Designing a nanobody against a Streptomyces acyl carrier protein

Our target is an acyl carrier protein from Streptomyces. The site is a leucine-rich helical surface beside a loop and a short strand bearing acidic side chains.

The target sequence is: MSDPRPTHTPPASSATYTVICTALHETFGIDTAELHPDATFEELDVDSLALLEFALVMGERLGVTGETELRPGMTLAEATALVDTYSPAAHPTSAVTAASST

Our starting binder, a nanobody of 123 residues, is: QLQLQESGPGLVKPSETLSLTCTVSGGSSSGAETLWGWIRQPPGKGLEWIGHIDQGGSTYYNPSLENRVTISVDTSKNQFSLKLSSVTAADTAVYYCARALIPYEDGGVSIVRGQGTLVTVSS

All structures and effects on binding here are computed predictions, not laboratory measurements. Numbering is sequential along each chain and follows no antibody scheme.

At the start, the binder's CDR3 loop lies along the target's strand, with backbone hydrogen bonds from binder V109 to target L70 and from binder I111 to target T68. The nanobody's framework meets the helix around target L56 and E60. Each round edits the best design so far, which we call the parent sequence.

Round 1. For the binder in complex with the target, G107->H is predicted to reduce affinity. In the parent sequence, this CDR3 glycine hydrogen-bonds through its backbone to target S48. With histidine, the binder cannot be placed reliably. Glycine fits spaces and backbone angles that other residues cannot, and either property may matter here.

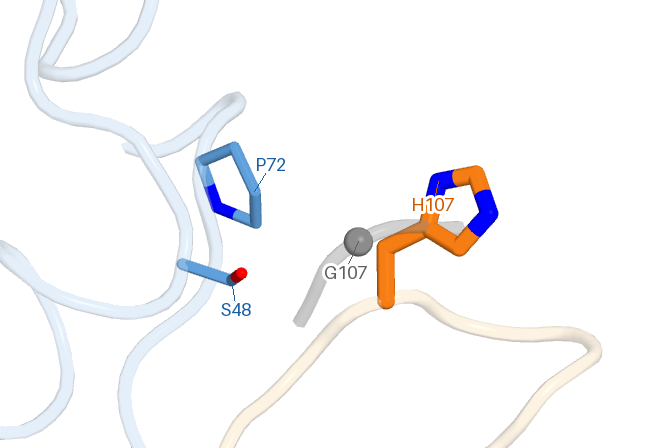
G107->H near target S48 and P72, with the old side chain gray, the new one orange and target residues blue. The close-ups each come from a single predicted structure, whose polar contacts are dashed; the text follows the consensus of the predictions, so the two can differ.

Round 2. With I111->P + V112->L in CDR3, predicted affinity is diminished versus the parent sequence. Binder I111 rests against target L52 and L56, and binder V112 against target E67, while the variant has no dependable placement. Proline lacks a backbone amide hydrogen and could disrupt the pairing with target T68, although we cannot separate the two edits.

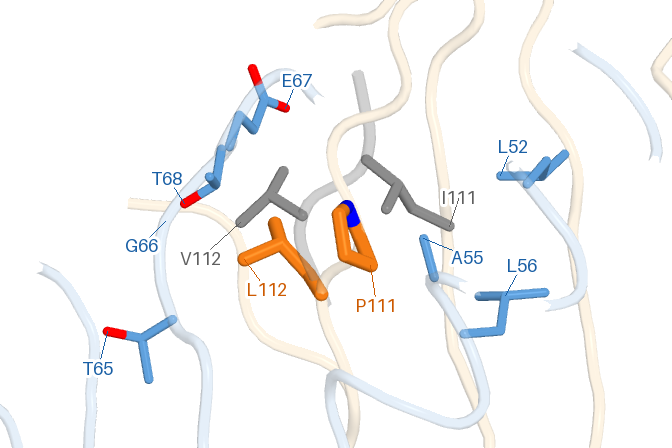
I111->P + V112->L, with target L52, A55, L56 and the stretch from T65 to T68.

Round 3. The sequence containing I102->F + D106->E + I111->T is predicted to bind the target more loosely. Within CDR3, I102 only grazes target L52, and D106 only grazes target R71 and P72. The new arrangement is uncertain. Putting a smaller, polar threonine against the target's leucines is a plausible cause, but the other edits may contribute.

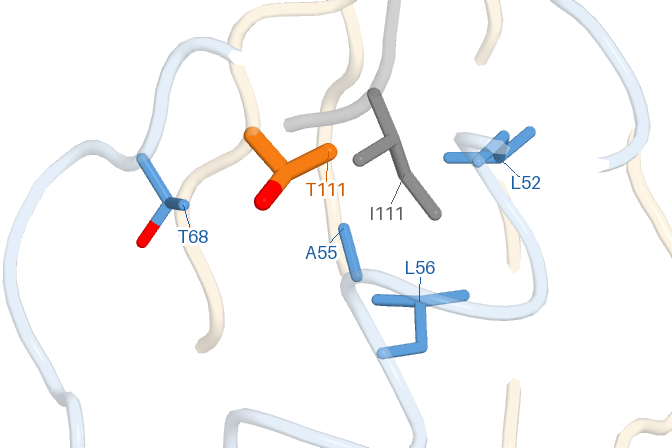
I111->T beside target L52, A55, L56 and T68.

Round 4. As a result of I111->S, some predicted affinity toward the target is lost. Now position 111 changes alone, and the binder finds no convincing fit. Serine can still offer its backbone to target T68, so the likely problem is its short, polar side chain, which cannot cover target L52 and L56 as isoleucine does.

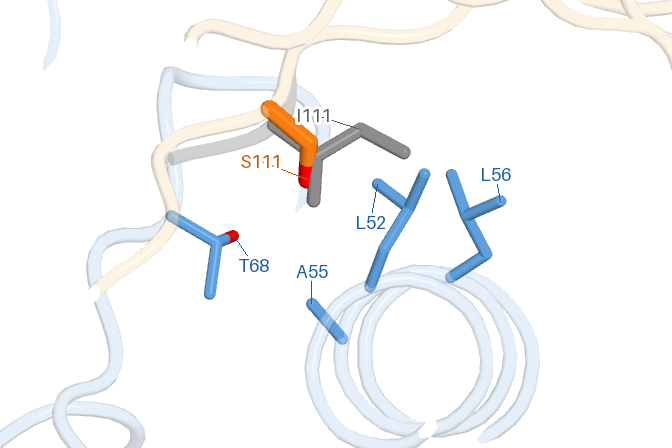
I111->S beside target L52, A55, L56 and T68.

Round 5. Should the binder carry G107->L, its affinity for the target is expected to fall. The complex is too uncertain to tell us whether the backbone bond to target S48 survives. Leucine and histidine differ chemically yet both fare worse, which suggests that this spot needs glycine's small size or flexibility.

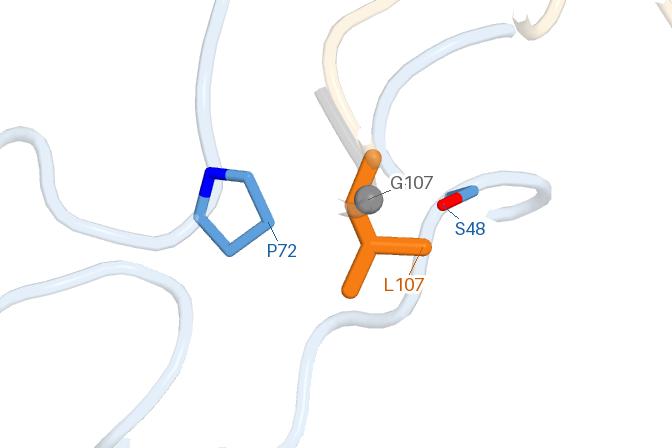
G107->L near target S48 and P72.

Round 6. In the modelled complex, S110->R is an affinity-reducing change. This CDR3 serine hydrogen-bonds to target E67 and lies against both E67 and E69. Arginine might seem a natural partner for those glutamates, yet no reliable binding geometry emerges. Perhaps a short side chain beside the paired strands matters more than complementary charge.

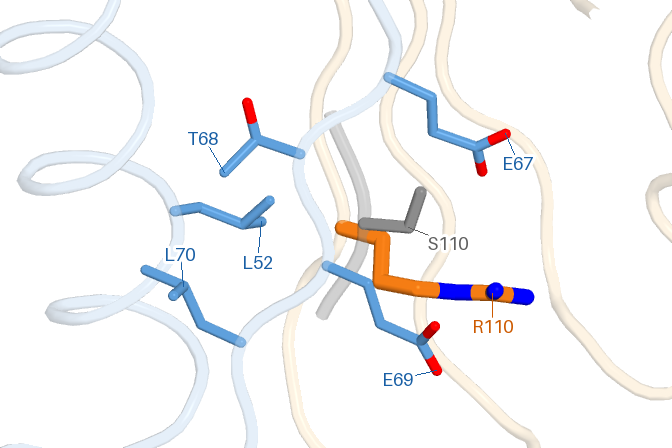
S110->R laid onto the earlier design's pose, with target L52, E67, T68, E69 and L70.

Round 7. With L101->T, computed affinity drops below that of the parent sequence. This CDR3 leucine makes only glancing contact with target E67, and the threonine variant's position is unresolved. The contacts do not explain the loss, though an effect on the loop's own shape is possible.

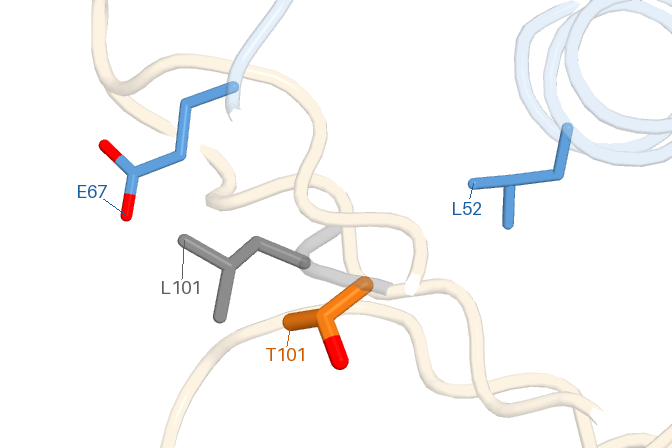
L101->T with target L52 and E67.

Round 8. The sequence containing A100->F + S110->I + I111->L binds more loosely in the prediction. In the parent's CDR3, A100 touches target L52, S110 bonds to target E67, and I111 covers target L52 and L56. We have no trustworthy contacts for the variant. Added bulk at 100 or the missing hydroxyl at 110 could be costly, but this round isolates no single edit.

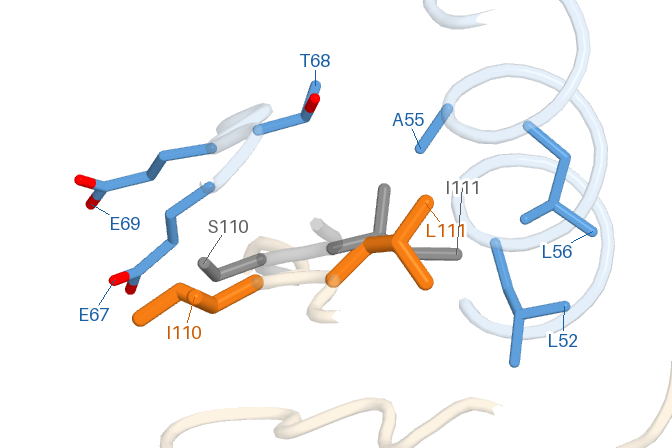
S110->I + I111->L, with target L52, A55, L56, E67, T68 and E69.

Round 9. As a result of I111->Q, the binder loses predicted affinity. Isoleucine's contacts with target L52 and L56 give way to an ill-defined complex. Glutamine has length to offer but ends in a polar amide. Taken with the serine result, this suggests that the patch prefers a hydrocarbon partner.

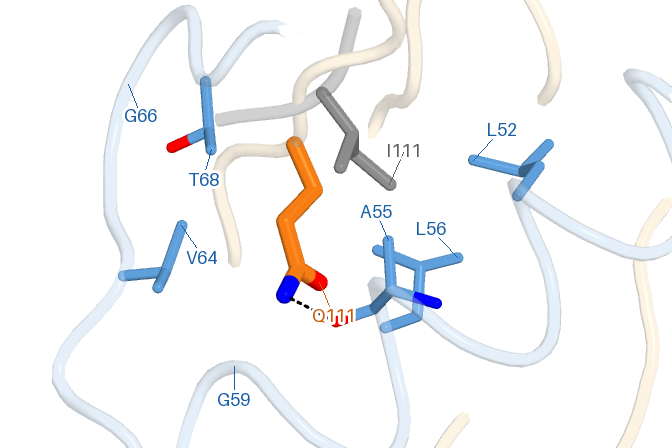
I111->Q among target L52, A55, L56, G59, V64, G66 and T68.

Round 10. Should the binder carry R99->H + A100->Y, its affinity is expected to hold roughly steady. At the base of CDR3, R99 forms a salt bridge with target E67, whereas histidine makes no lasting contact. Tyrosine at 100 touches target L52, as alanine does. Either the salt bridge is dispensable or tyrosine compensates for it. The starting design remains our parent sequence.

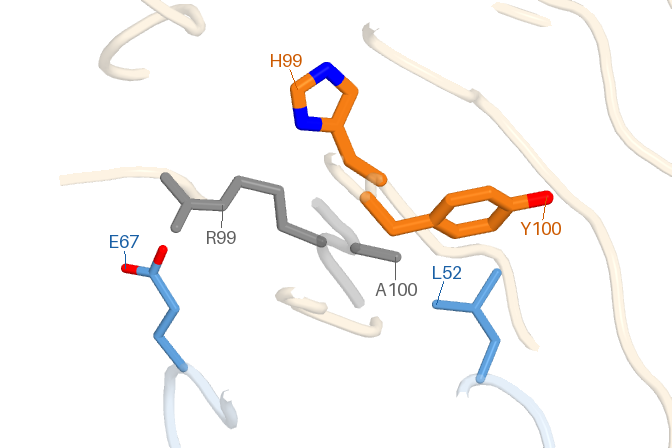
R99->H + A100->Y, with target L52 and E67.

Round 11. For the binder in complex with the target, I111->L is predicted to enhance affinity. Leucine keeps the backbone bond to target T68 and the contacts with L52 and L56, and it also reaches target A55. Elsewhere, binder Q41 loses its packing against target E60, as does binder S110 against target E69. Moving the side chain's branch outward apparently improves the fit while preserving hydrophobicity. The loss in round 8 therefore probably involves the accompanying edits. We carry I111->L forward.

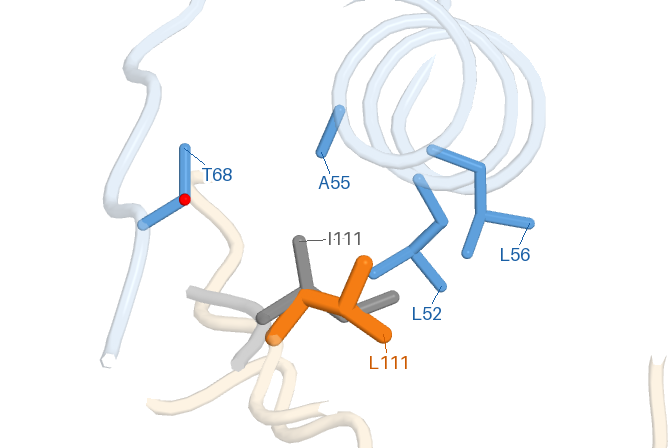
I111->L beside target L52, A55, L56 and T68.

Round 12. With A32->V + P103->S + V109->I, predicted affinity improves over the parent sequence. Isoleucine at 109 keeps valine's contacts with target S48, L51 and L52 and its backbone bond to L70, and also nestles against L70, which the parent's valine does not. Positions 32 in CDR1 and 103 in CDR3 make no consistent target contact before or after. Binder I102 settles against target L52, while binder L47 and S110 lose packing against target L56 and E67, respectively. Fuller hydrophobic contact at 109 is an appealing explanation, but removing a proline could also reshape the loop. All three edits go forward.

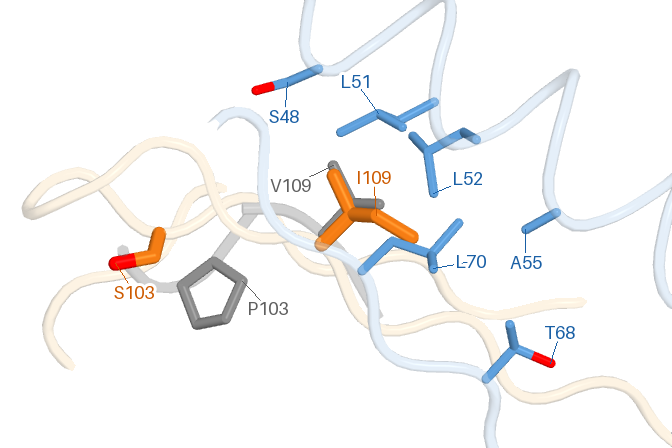
P103->S + V109->I, with target S48, L51, L52, A55, T68 and L70.

Round 13. The sequence containing S29->A + A100->S is predicted to bind more tightly. Position 29 in CDR1 engages the target steadily in neither form, and serine at 100 touches target L52 just as alanine does. New contacts appear in the framework: binder L47 returns to target L56, and binder W49 hydrogen-bonds to the backbone of target L52 and leans against E53. The nanobody may be seated a little differently, though we cannot say which edit is responsible. Both join the parent sequence.

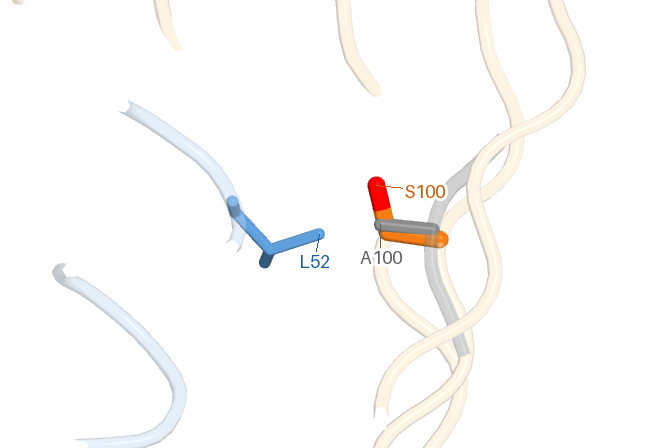
A100->S beside target L52.

Round 14. As a result of T34->I + S103->P + I109->V, a great deal of predicted affinity is lost. Valine at 109 keeps the backbone bond to target L70 but gives up packing against it. Positions 34 in CDR1 and 103 have no stable target contact either way. Binder W49 also loses its bond to target L52, and binder I102 its contact with target S48. Two of these edits reverse changes from round 12, which supports a role for I109, S103 or both, but the edit at 34 clouds the comparison.

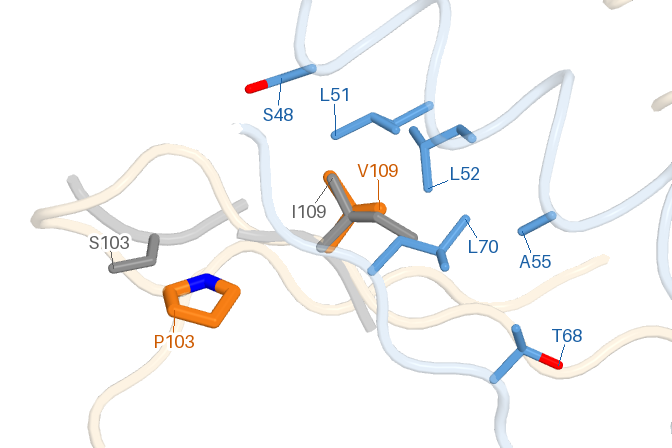
S103->P + I109->V, with target S48, L51, L52, A55, T68 and L70.

Round 15. Should the binder carry E33->R, its predicted affinity stays about the same. Neither side chain at this CDR1 position makes sustained contact with the target. Reversing a charge away from the interface seems to offer little, even against an acidic site, and we keep the parent sequence.

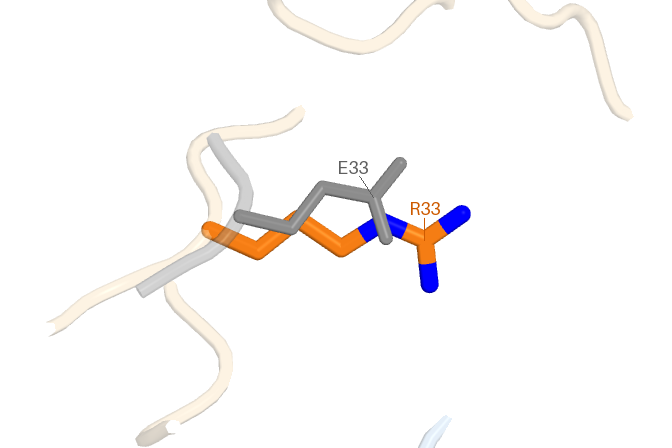
E33->R, with no target residue close enough to be drawn.

Round 16. In the modelled complex, I102->V + L111->T is a strongly affinity-reducing change. In the current parent sequence, binder I102 touches target S48, while binder L111 sits against target A55 and pairs with the backbone of T68. The variant cannot be positioned with confidence. Both edits remove hydrocarbon, and the result echoes the earlier polar replacements at 111, although valine at 102 may share the blame.

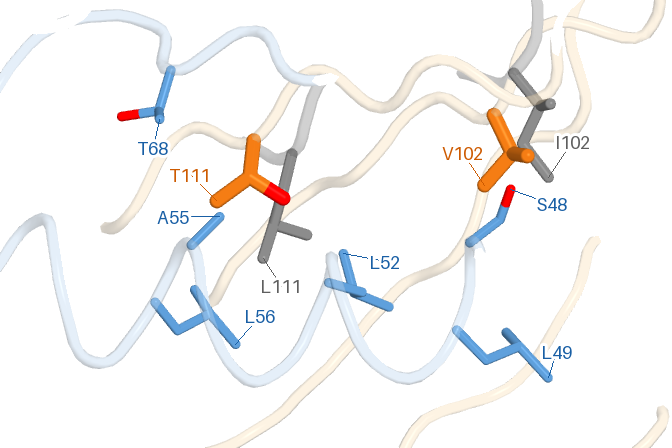
I102->V + L111->T, with target S48, L49, L52, A55, L56 and T68.

Round 17. With V32->S + L101->W + S110->Y, computed affinity is greatly diminished versus the parent sequence. Of these binder residues, only S110 has a persistent contact, its hydrogen bond to target E67. The variant's contacts are uncertain. Two large aromatic groups may crowd or distort CDR3, but we cannot separate their effects from each other or from the CDR1 edit.

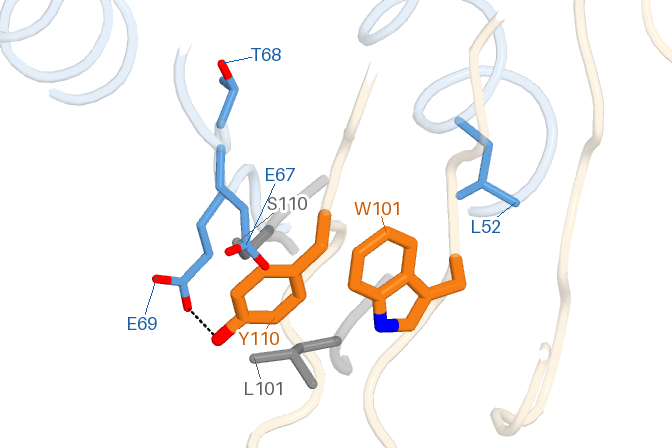
L101->W + S110->Y, with target L52, E67, T68 and E69.

Round 18. The sequence containing I102->W + L111->T is predicted to bind far more loosely. The parent's contacts with target S48, A55 and T68 are again at stake, and again no clear binding arrangement emerges. The loss is large whether position 102 shrinks or grows, which points toward the shared threonine at 111 without proving it responsible.

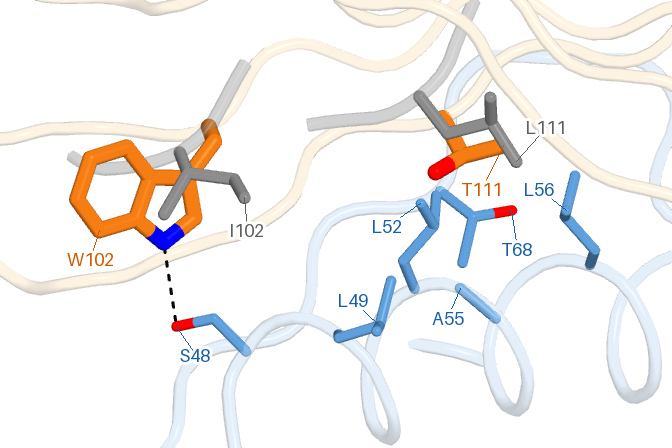
I102->W + L111->T, with target S48, L49, L52, A55, L56 and T68.

The best design overall comes from round 13 and carries S29->A + A32->V + A100->S + P103->S + V109->I + I111->L. Its predicted binding is far better than that of the starting design, and its modelled interface is moderately confident.

Its sequence is: QLQLQESGPGLVKPSETLSLTCTVSGGSASGVETLWGWIRQPPGKGLEWIGHIDQGGSTYYNPSLENRVTISVDTSKNQFSLKLSSVTAADTAVYYCARSLISYEDGGISLVRGQGTLVTVSS

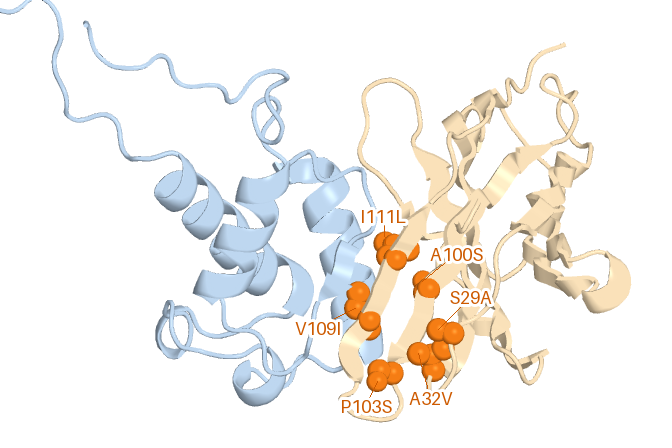
The whole final complex, with the target pale blue, the binder pale orange and side chains that differ from the start as orange spheres.

So what does this target want from a binder? The predictions favor a CDR3 that pairs its backbone with target T68 and L70 while presenting hydrophobic side chains to the helical surface. Leucine is the best residue tried at binder position 111, where it reaches target A55, and it is the only gain traced to a single edit. Isoleucine at binder position 109 meets target S48, L51, L52 and L70, though its support, like that for serines at 100 and 103, comes from combined edits.

Around that core, the predictions favor glycine at binder position 107 next to target S48, and a small hydrogen-bonding serine at 110 next to target E67. Framework residues I39, L47 and W49 supply nonpolar surface against target L56. The salt bridge from binder R99 remains, but may be replaceable. What they suggest avoiding is a polar residue at 111, bulk at 107 or 110, threonine at 101, and probably proline within the paired strand.